The site on this target asks a binder to do two jobs at once. One part is a strand with greasy and aromatic side chains, which rewards close nonpolar packing. Beside it run loops rich in glycine and alanine, which offer little side chain to grip but plenty of backbone able to hydrogen bond. Charged residues of both signs sit around the edges, so a charge on the binder can help in one spot and repel in another.

The target is adenosylcobinamide kinase from Eubacteriales, an enzyme of vitamin B12 synthesis; the sequence shown may be only one of its domains. The binder is a 72-residue helical miniprotein. All structures and outcomes here are computed: a prediction model judged each change by how good the interface looked, and nothing was measured in a lab.

Target sequence: MILVIGGYAAGKKEYVRSLGYQEKDFTTDPQEEKPVVYGLETLAAQAGEGWESLVPGLVEKEVVICQEVGSGVIPLEKEARQMREYTGRLCTALAEQADRVVRLFCGIPTIIKE
Starting binder sequence: SEYLKRFAEALLFYAQGKFASDEDFLSYARKNFGKEGEKRAINRIKELKGLSPSELEEFINEAKRVIRELSQ

The predicted pose of the binder on its target:
């Protein structure tokens, strides 16, 4: 699995398209038989404390896109903070099992694990 | 890398409202980074304009941190 991470305006989906994936290959549902999963913040929010259960299914995907969090303004709302935390923990767990980790910033990829 | 640092600096300057216009930033990007740099800048503008004020602030803080790390 290739993990593609980055913050706001990083160009993560654009990068994944440059690898040869088309819009039809993207899903927010890891149970769909599609190669690219995005929108992990929604998945993590729905799973809550059960977020670790998402890891095995996501590791089997070709590409997983994760919003990188943990710098900048912290939300005031407790629920928004919890969602950022669960998404961050999920992203970290996926990075540990990924064959490659690519970080995007400004639309420019950097390979940080391979 | 030097390219990443230079482009990040230009994009940060844009995000802070320090270019006179989108066109001035795009002209700068084309001149300094070529056709691919201009294309990248067009795409970054589109994504930045979709951000809330708090998301834009998070981007600015991240960009400053990344530039600092690349300068070491």
């Amino acid at each position: 699995m290739i993990l593609v991470i980055g913050g706001y305006a990083a160009g993560k989906k654009e990068y994944v398209r440059s690898l040869g994936y088309q819009e039809k290959d993207f899903t927010t549902d890891p149970q769909e038989e599609k190669p690219v999963v995005y929108g992990l913040e929604t998945l993590a929010a729905q799973a809550g404390e059960g977020w670790e259960s998402l890891v095995p299914g996501l590791v089997e995907k070709e590409v997983v896109i994760c919003q990188e969090v943990g710098s900048g303004v912290i939300p005031l709302e407790k629920e928004a903070r919890q969602m950022r935390e669960y998404t961050g923990r999920l992203c970290t767990a996926l990075a540990e099992q990924a064959d490659r980790v690519v970080r995007l910033f400004c639309g420019i990829p950097t390979i940080i694990k391979e | 890398s030097e390219y990443l640092k230079r482009f990040a600096e230009a994009l940060l300057f844009y995000a802070q409202g320090k270019f006179a216009s989108d066109e001035d930033f795009l002209s700068y990007a084309r001149k300094n980074f070529g056709k691919e740099g201009e294309k990248r800048a067009i795409n970054r503008i589109k994504e930045l304009k979709g951000l809330s004020p708090s998301e834009l602030e998070e981007f600015i803080n991240e960009a400053k941190r990344v530039i600092r790390e690349l300068s070491q």

In the starting model, three binder helices cover the site. Helix 1 lays Tyr3, Leu4, Phe7, Ala8 and Leu11 along the target's strand residues Phe105 and Ile108 and the neighboring Cys106. Helix 3 brings Arg40, Asn43, Arg44, Glu47 and Leu48 to the target's Ala9, Glu14 and the Cys106–Ile108 stretch. Leu51, in a loop, and helix 4, from Glu55 to Val66, cover the target's Tyr8, Ala9 and Phe105. Each trial changes the current lead, which at first is this design.

Trial 1 is A8T, in the middle of helix 1. It brings a large predicted loss, and the starting design stays the lead. Ala8 packs against the target's Phe105; Thr8 keeps that contact and adds Cys106, while the binder's Arg65 gains a hydrogen bond to the backbone of the target's Ser71. However, the binder's Phe7 loses its packing on Ile108. The extra bulk probably disturbs a close fit, at a cost the added contacts don't repay.

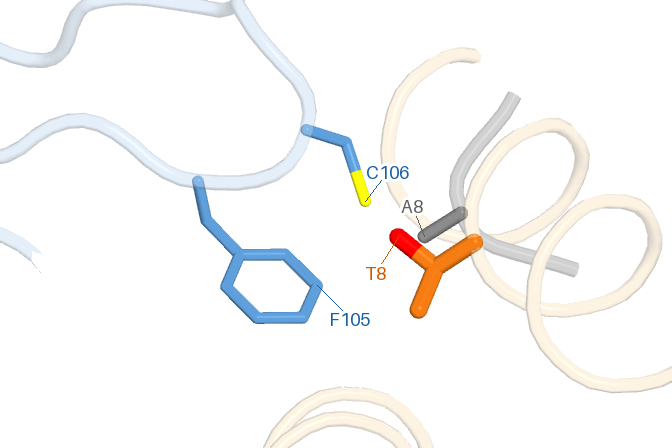
Trial 1, A8T, with the old side chain in gray, the new one in orange and the target's Phe105 and Cys106 in blue. Only one of the repeated predictions is pictured each time, with dashes for its possible hydrogen bonds; a bond that most other predictions lack is treated as absent in the text.

Trial 2 is R40F, on helix 3. Computed binding goes down sharply, so the lead is unchanged. Arg40 rests against the target's Ile108, a contact that phenylalanine might be expected to improve. Instead, the model finds no reliable placement for Phe40. A likely reason is that this spot, close to exposed backbone, suits a polar side chain better than a bulky aromatic one.

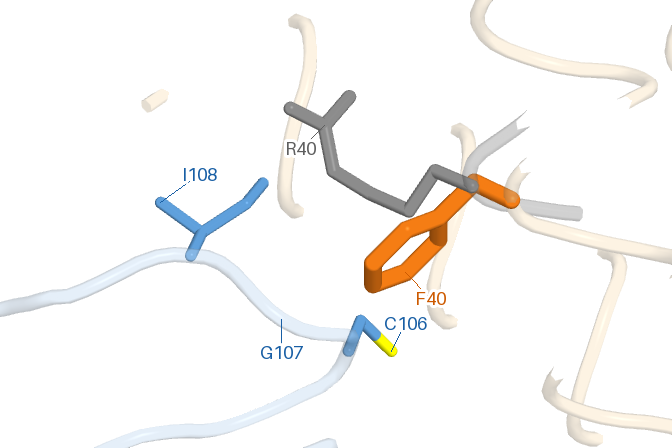
Trial 2, R40F, shown with the target's Cys106, Gly107 and Ile108.

Trial 3 is A63M, on helix 4. The score is essentially level with the lead, which stays in place. Ala63 packs on the target's Phe105, and Met63 reaches Cys106 as well. Around it, the binder's Leu4 gains contact with Phe105, but Phe59 and Glu62 lose theirs, and Phe7 leaves Ile108. The longer side chain seems to trade nonpolar contacts rather than add to them.

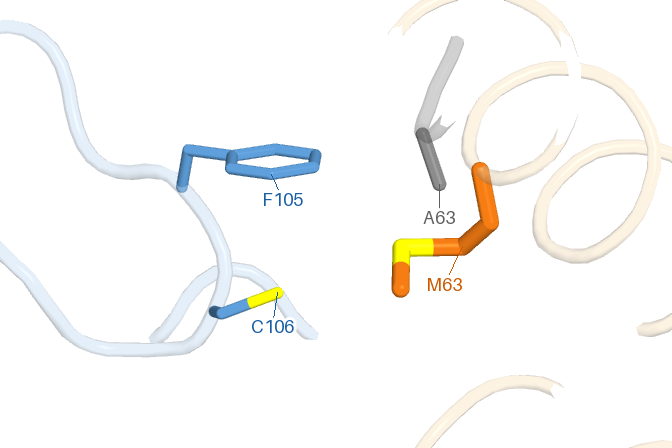
Trial 3, A63M, shown with the target's Phe105 and Cys106.

Trial 4 is A15V, near the end of helix 1. It makes no real difference to predicted binding, and the lead stands. Neither Ala15 nor Val15 has a lasting contact with the target. A modest increase in nonpolar size at a position this far from the site would be expected to matter little to the interface.

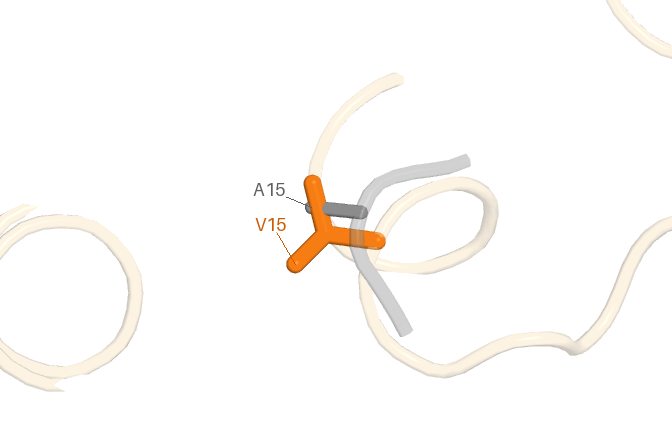
Trial 4, A15V, where no target residue lies close enough to be drawn.

Trial 5 is A63T, returning to helix 4 with a smaller, more polar side chain than methionine. This one scores above the lead and replaces it. Thr63 still packs on the target's Phe105, and Leu4 now touches that ring too, while Phe59 and Glu62 move off it. Glu62 also no longer sits close to the target's Glu68, which has the same charge. Easing that repulsion may account for the gain; the methionine trial showed no such relief.

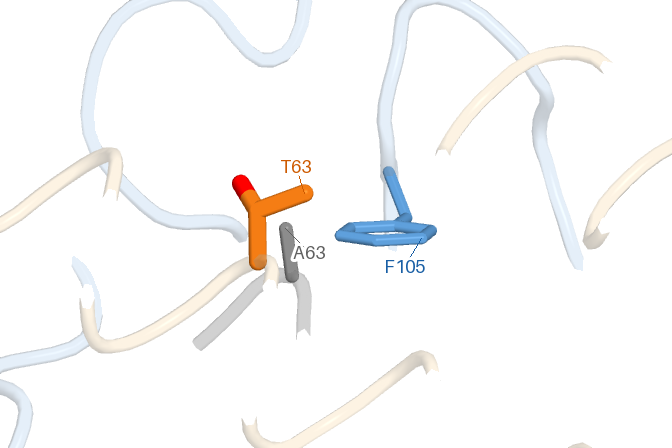
Trial 5, A63T, shown with the target's Phe105.

Trial 6 is V66R, one helical turn further along helix 4. It gives a predicted gain, and the design carrying both A63T and V66R becomes the current lead. Val66 packs on the target's Phe105. Arg66 keeps that contact but places its positive charge near the target's Arg103, which should count against it. Arginine's long side chain can still cover an aromatic ring, yet the listed contacts alone don't explain why the score rises.

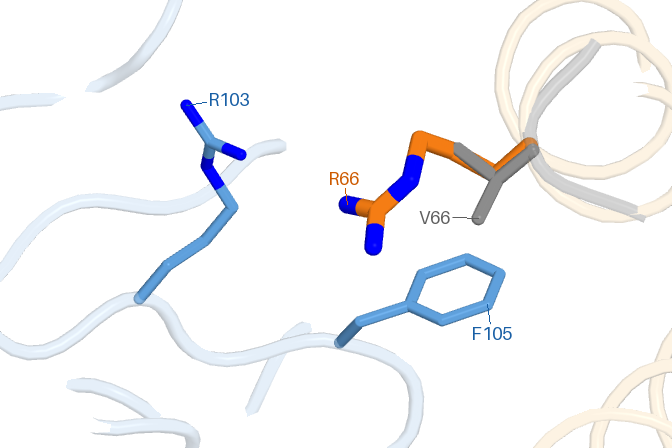
Trial 6, V66R, shown with the target's Arg103 and Phe105.

Trial 7 is R44K, in the middle of helix 3, a swap that keeps the positive charge. The predicted loss is large, and the lead remains. Arg44 does several things at once: it hydrogen bonds to the backbone of the target's Ala9, forms a salt bridge with Glu14, and packs on Cys106 and Gly107. For Lys44 the model offers no dependable position. Charge alone is apparently not enough here; arginine's larger, flatter end group can make more hydrogen bonds than lysine's single amine.

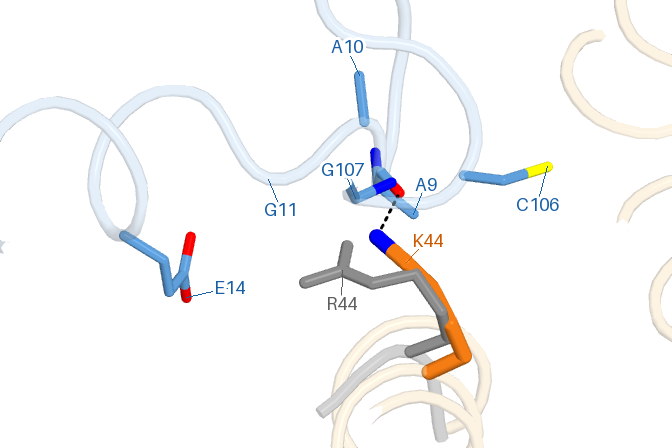
Trial 7, R44K, shown with the target's Ala9, Ala10, Gly11, Glu14, Cys106 and Gly107.

Trial 8 is E55Q, at the start of helix 4. Computed binding barely moves, so the change is not carried forward. Glu55 packs on the target's Tyr8, and Gln55 does the same. The two side chains are nearly equal in size and both are polar, which suggests that the negative charge itself contributes little at this position.

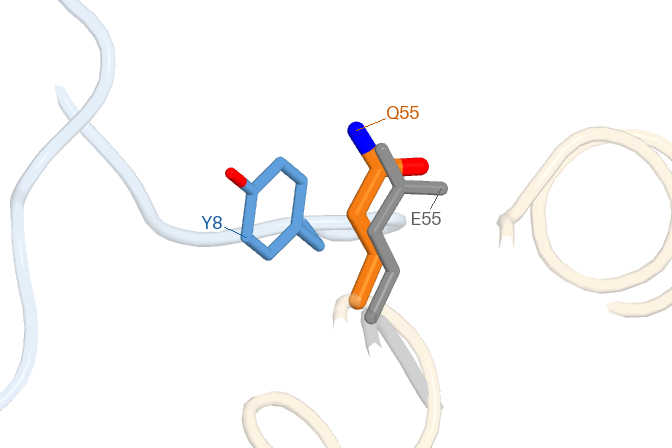
Trial 8, E55Q, shown with the target's Tyr8.

Trial 9 is E55L, at the same position but now nonpolar. It scores below the lead, which is kept. Leu55 still packs on the target's Tyr8, but the binder's Phe59, one turn along, loses its own contact with that tyrosine. Since glutamine was tolerated, polarity rather than charge may be what this spot prefers.

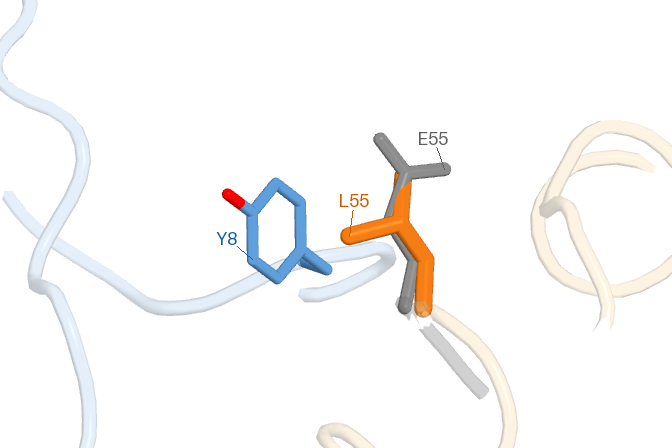
Trial 9, E55L, shown with the target's Tyr8.

Trial 10 is E47Y, on helix 3. Predicted binding falls a long way, and the lead does not change. In the lead, Glu47 packs on the target's Ala9 and hydrogen bonds to the backbone of Gly11, although it also sits near the like-charged Glu14. Tyr47 gets no trustworthy placement. A bulky ring is probably too large for the space that glutamate fills beside this loop.

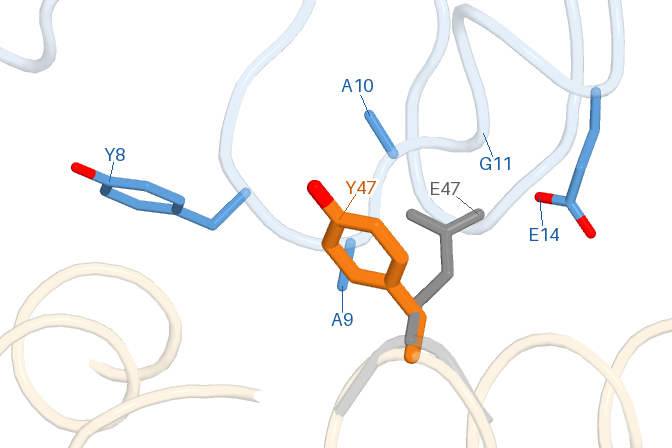
Trial 10, E47Y, shown with the target's Tyr8, Ala9, Ala10, Gly11 and Glu14.

Trial 11 is E47Q, a much gentler change at that position. It still brings a predicted loss, though a smaller one than tyrosine's, and the lead holds. Gln47 keeps both the packing on the target's Ala9 and the hydrogen bond to the backbone of Gly11, and it removes the negative charge near Glu14. On paper that should help, so the contacts do not explain this result.

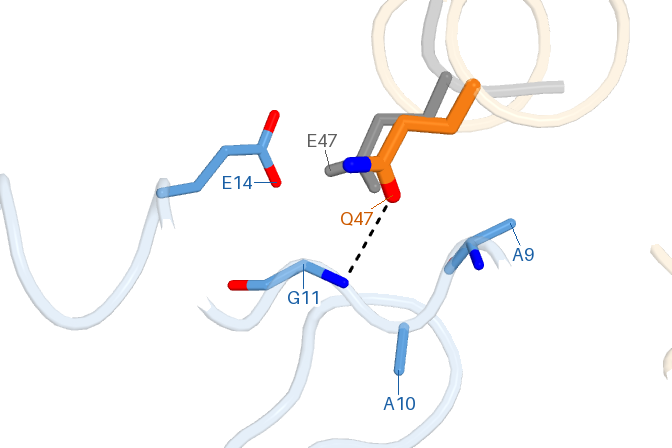
Trial 11, E47Q, shown with the target's Ala9, Ala10, Gly11 and Glu14.

Trial 12 is L4Y, near the start of helix 1. Computed binding goes down, and leucine stays. Leu4 packs on both Phe105 and Ile108 of the target. Tyr4 keeps Ile108 and gains a hydrogen bond to the backbone of Pro109, but gives up Phe105. The new polar contact seems not to make up for the nonpolar packing it replaces.

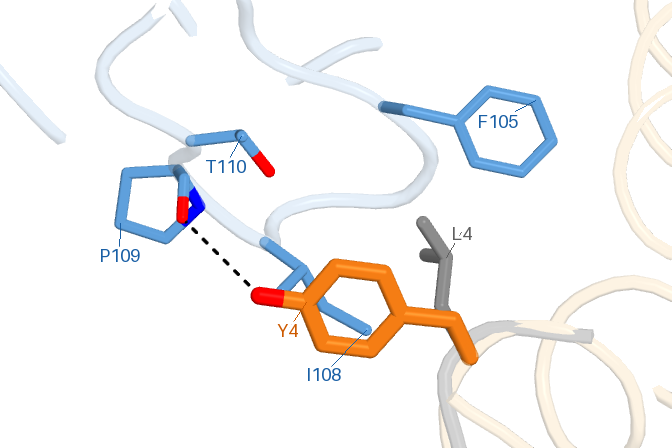
Trial 12, L4Y, shown with the target's Phe105, Ile108, Pro109 and Thr110.

Trial 13 is E36G, on helix 3. The prediction is practically unchanged, and the lead carries on as before. Neither Glu36 nor Gly36 has a steady contact with the target, which fits the flat result. Glycine generally weakens helices, though, so an even interface score is no assurance that the binder would fold equally well.

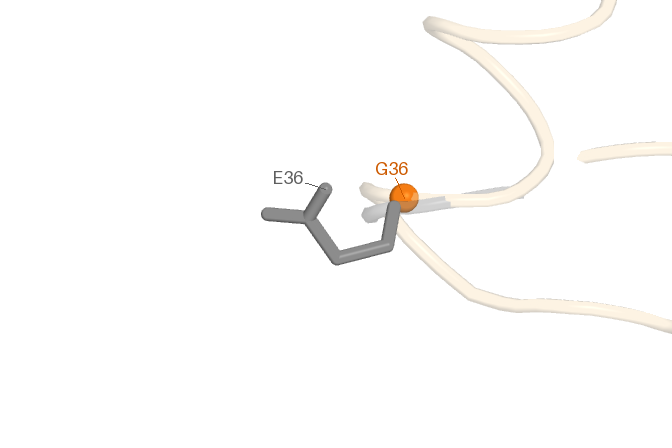
Trial 13, E36G, where no target residue lies close enough to be drawn.

Trial 14 is R40N, back at the helix 3 position where phenylalanine was tried. It produces a predicted gain and joins A63T and V66R in the current lead. Arg40 packs on the target's Ile108; Asn40 instead hydrogen bonds to the backbone of Cys106 and packs on Gly107, while the binder's Phe7 takes up contact with Ile108. A short polar side chain appears well suited to the exposed backbone here, which also fits the poor showing of phenylalanine.

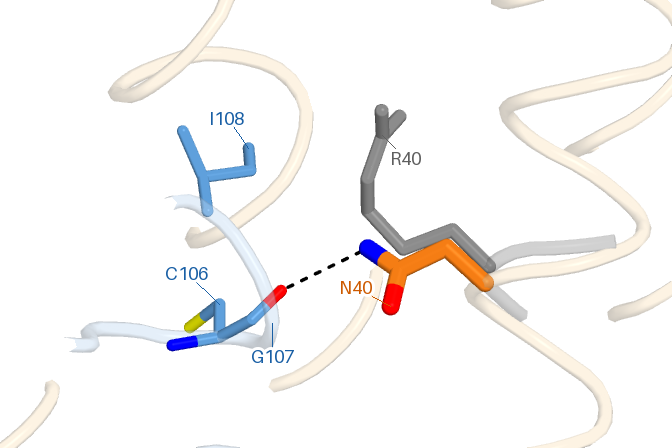
Trial 14, R40N, shown with the target's Cys106, Gly107 and Ile108.

Trial 15 is E62F, on helix 4. It comes out about even with the lead and is not adopted. In the lead, Glu62 packs on the target's Gly70 and hydrogen bonds to the backbone of Ser71 and Gly72. Phe62 gives all of that up and packs on Glu68 and Phe105 instead. The aromatic contact may roughly pay for the lost hydrogen bonds.

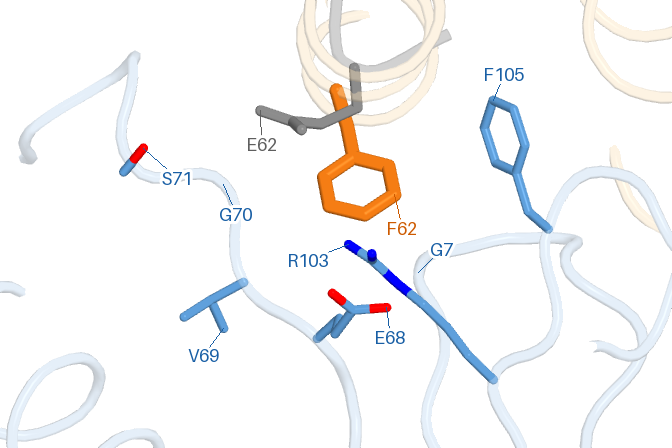
Trial 15, E62F, shown with the target's Gly7, Glu68, Val69, Gly70, Ser71, Arg103 and Phe105.

Trial 16 is L51F, in the loop between helices 3 and 4. The score drops far below the lead, which is retained. Leu51 packs on the target's Tyr8, and Phe51 adds Ala9. Elsewhere, Glu58 gains Gly72, but Glu47 loses its hydrogen bond to the backbone of Gly11, Phe59 leaves Tyr8 and Glu62 leaves Gly70. The larger ring probably pushes its surroundings out of place.

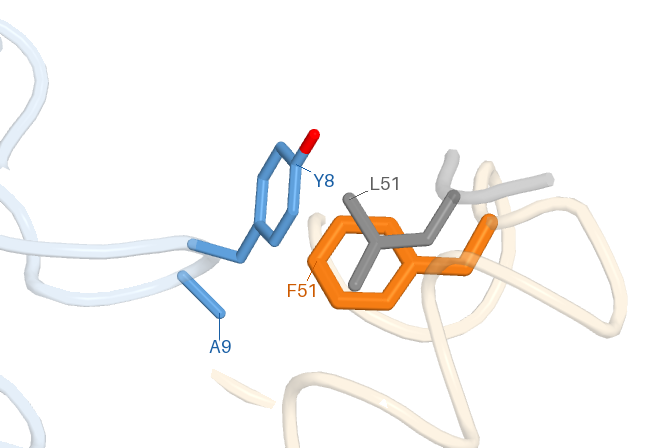
Trial 16, L51F, shown with the target's Tyr8 and Ala9.

The best design overall is therefore the start plus A63T, V66R and R40N, and its predicted gain over the start is large.

Final binder sequence: SEYLKRFAEALLFYAQGKFASDEDFLSYARKNFGKEGEKNAINRIKELKGLSPSELEEFINETKRRIRELSQ

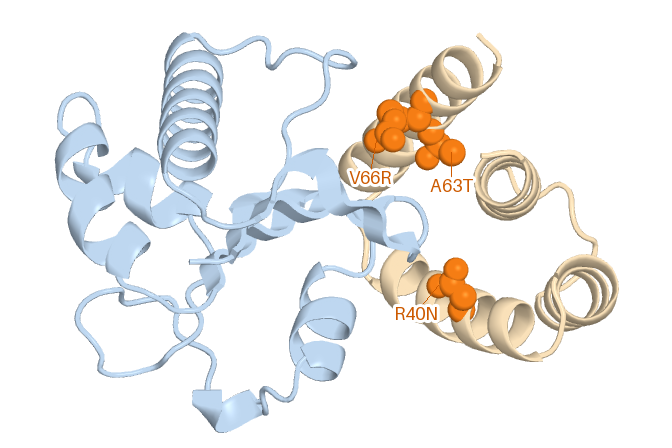
The whole final complex, with the target in pale blue, the binder in pale orange and the side chains that differ from the start as orange spheres.

For this target, the predictions favor a nonpolar face on helix 1 against Phe105, Cys106 and Ile108. Leucine at 4 does better than tyrosine, and the small alanine at 8 does better than threonine. Tyr3, Phe7 and Leu11 complete that face, though no trial tests them directly.

Helix 3 needs polar side chains that reach backbone and charge. Arginine at 44 serves both Ala9 and Glu14, and lysine is a poor substitute. Position 40 favors asparagine, with its hydrogen bond to the backbone of Cys106, over arginine and especially over phenylalanine. Position 47 favors glutamate over glutamine and tyrosine, for reasons that remain partly unclear. Near Tyr8, leucine suits position 51 better than phenylalanine, and position 55 accepts glutamate or glutamine but not leucine without a loss.

On helix 4, threonine at 63 is favored over alanine and methionine, and arginine at 66 over valine, despite the nearby Arg103. Position 62 is more open, with glutamate and phenylalanine scoring alike. Positions 15 and 36, away from the target, offer little leverage on the interface.

What to avoid, above all, is bulk added to spots that are already well filled: an extra contact at the changed residue often comes with lost contacts around it. Before enlarging a side chain, check what its neighbors are holding, and where the target shows bare backbone, consider a compact polar group first.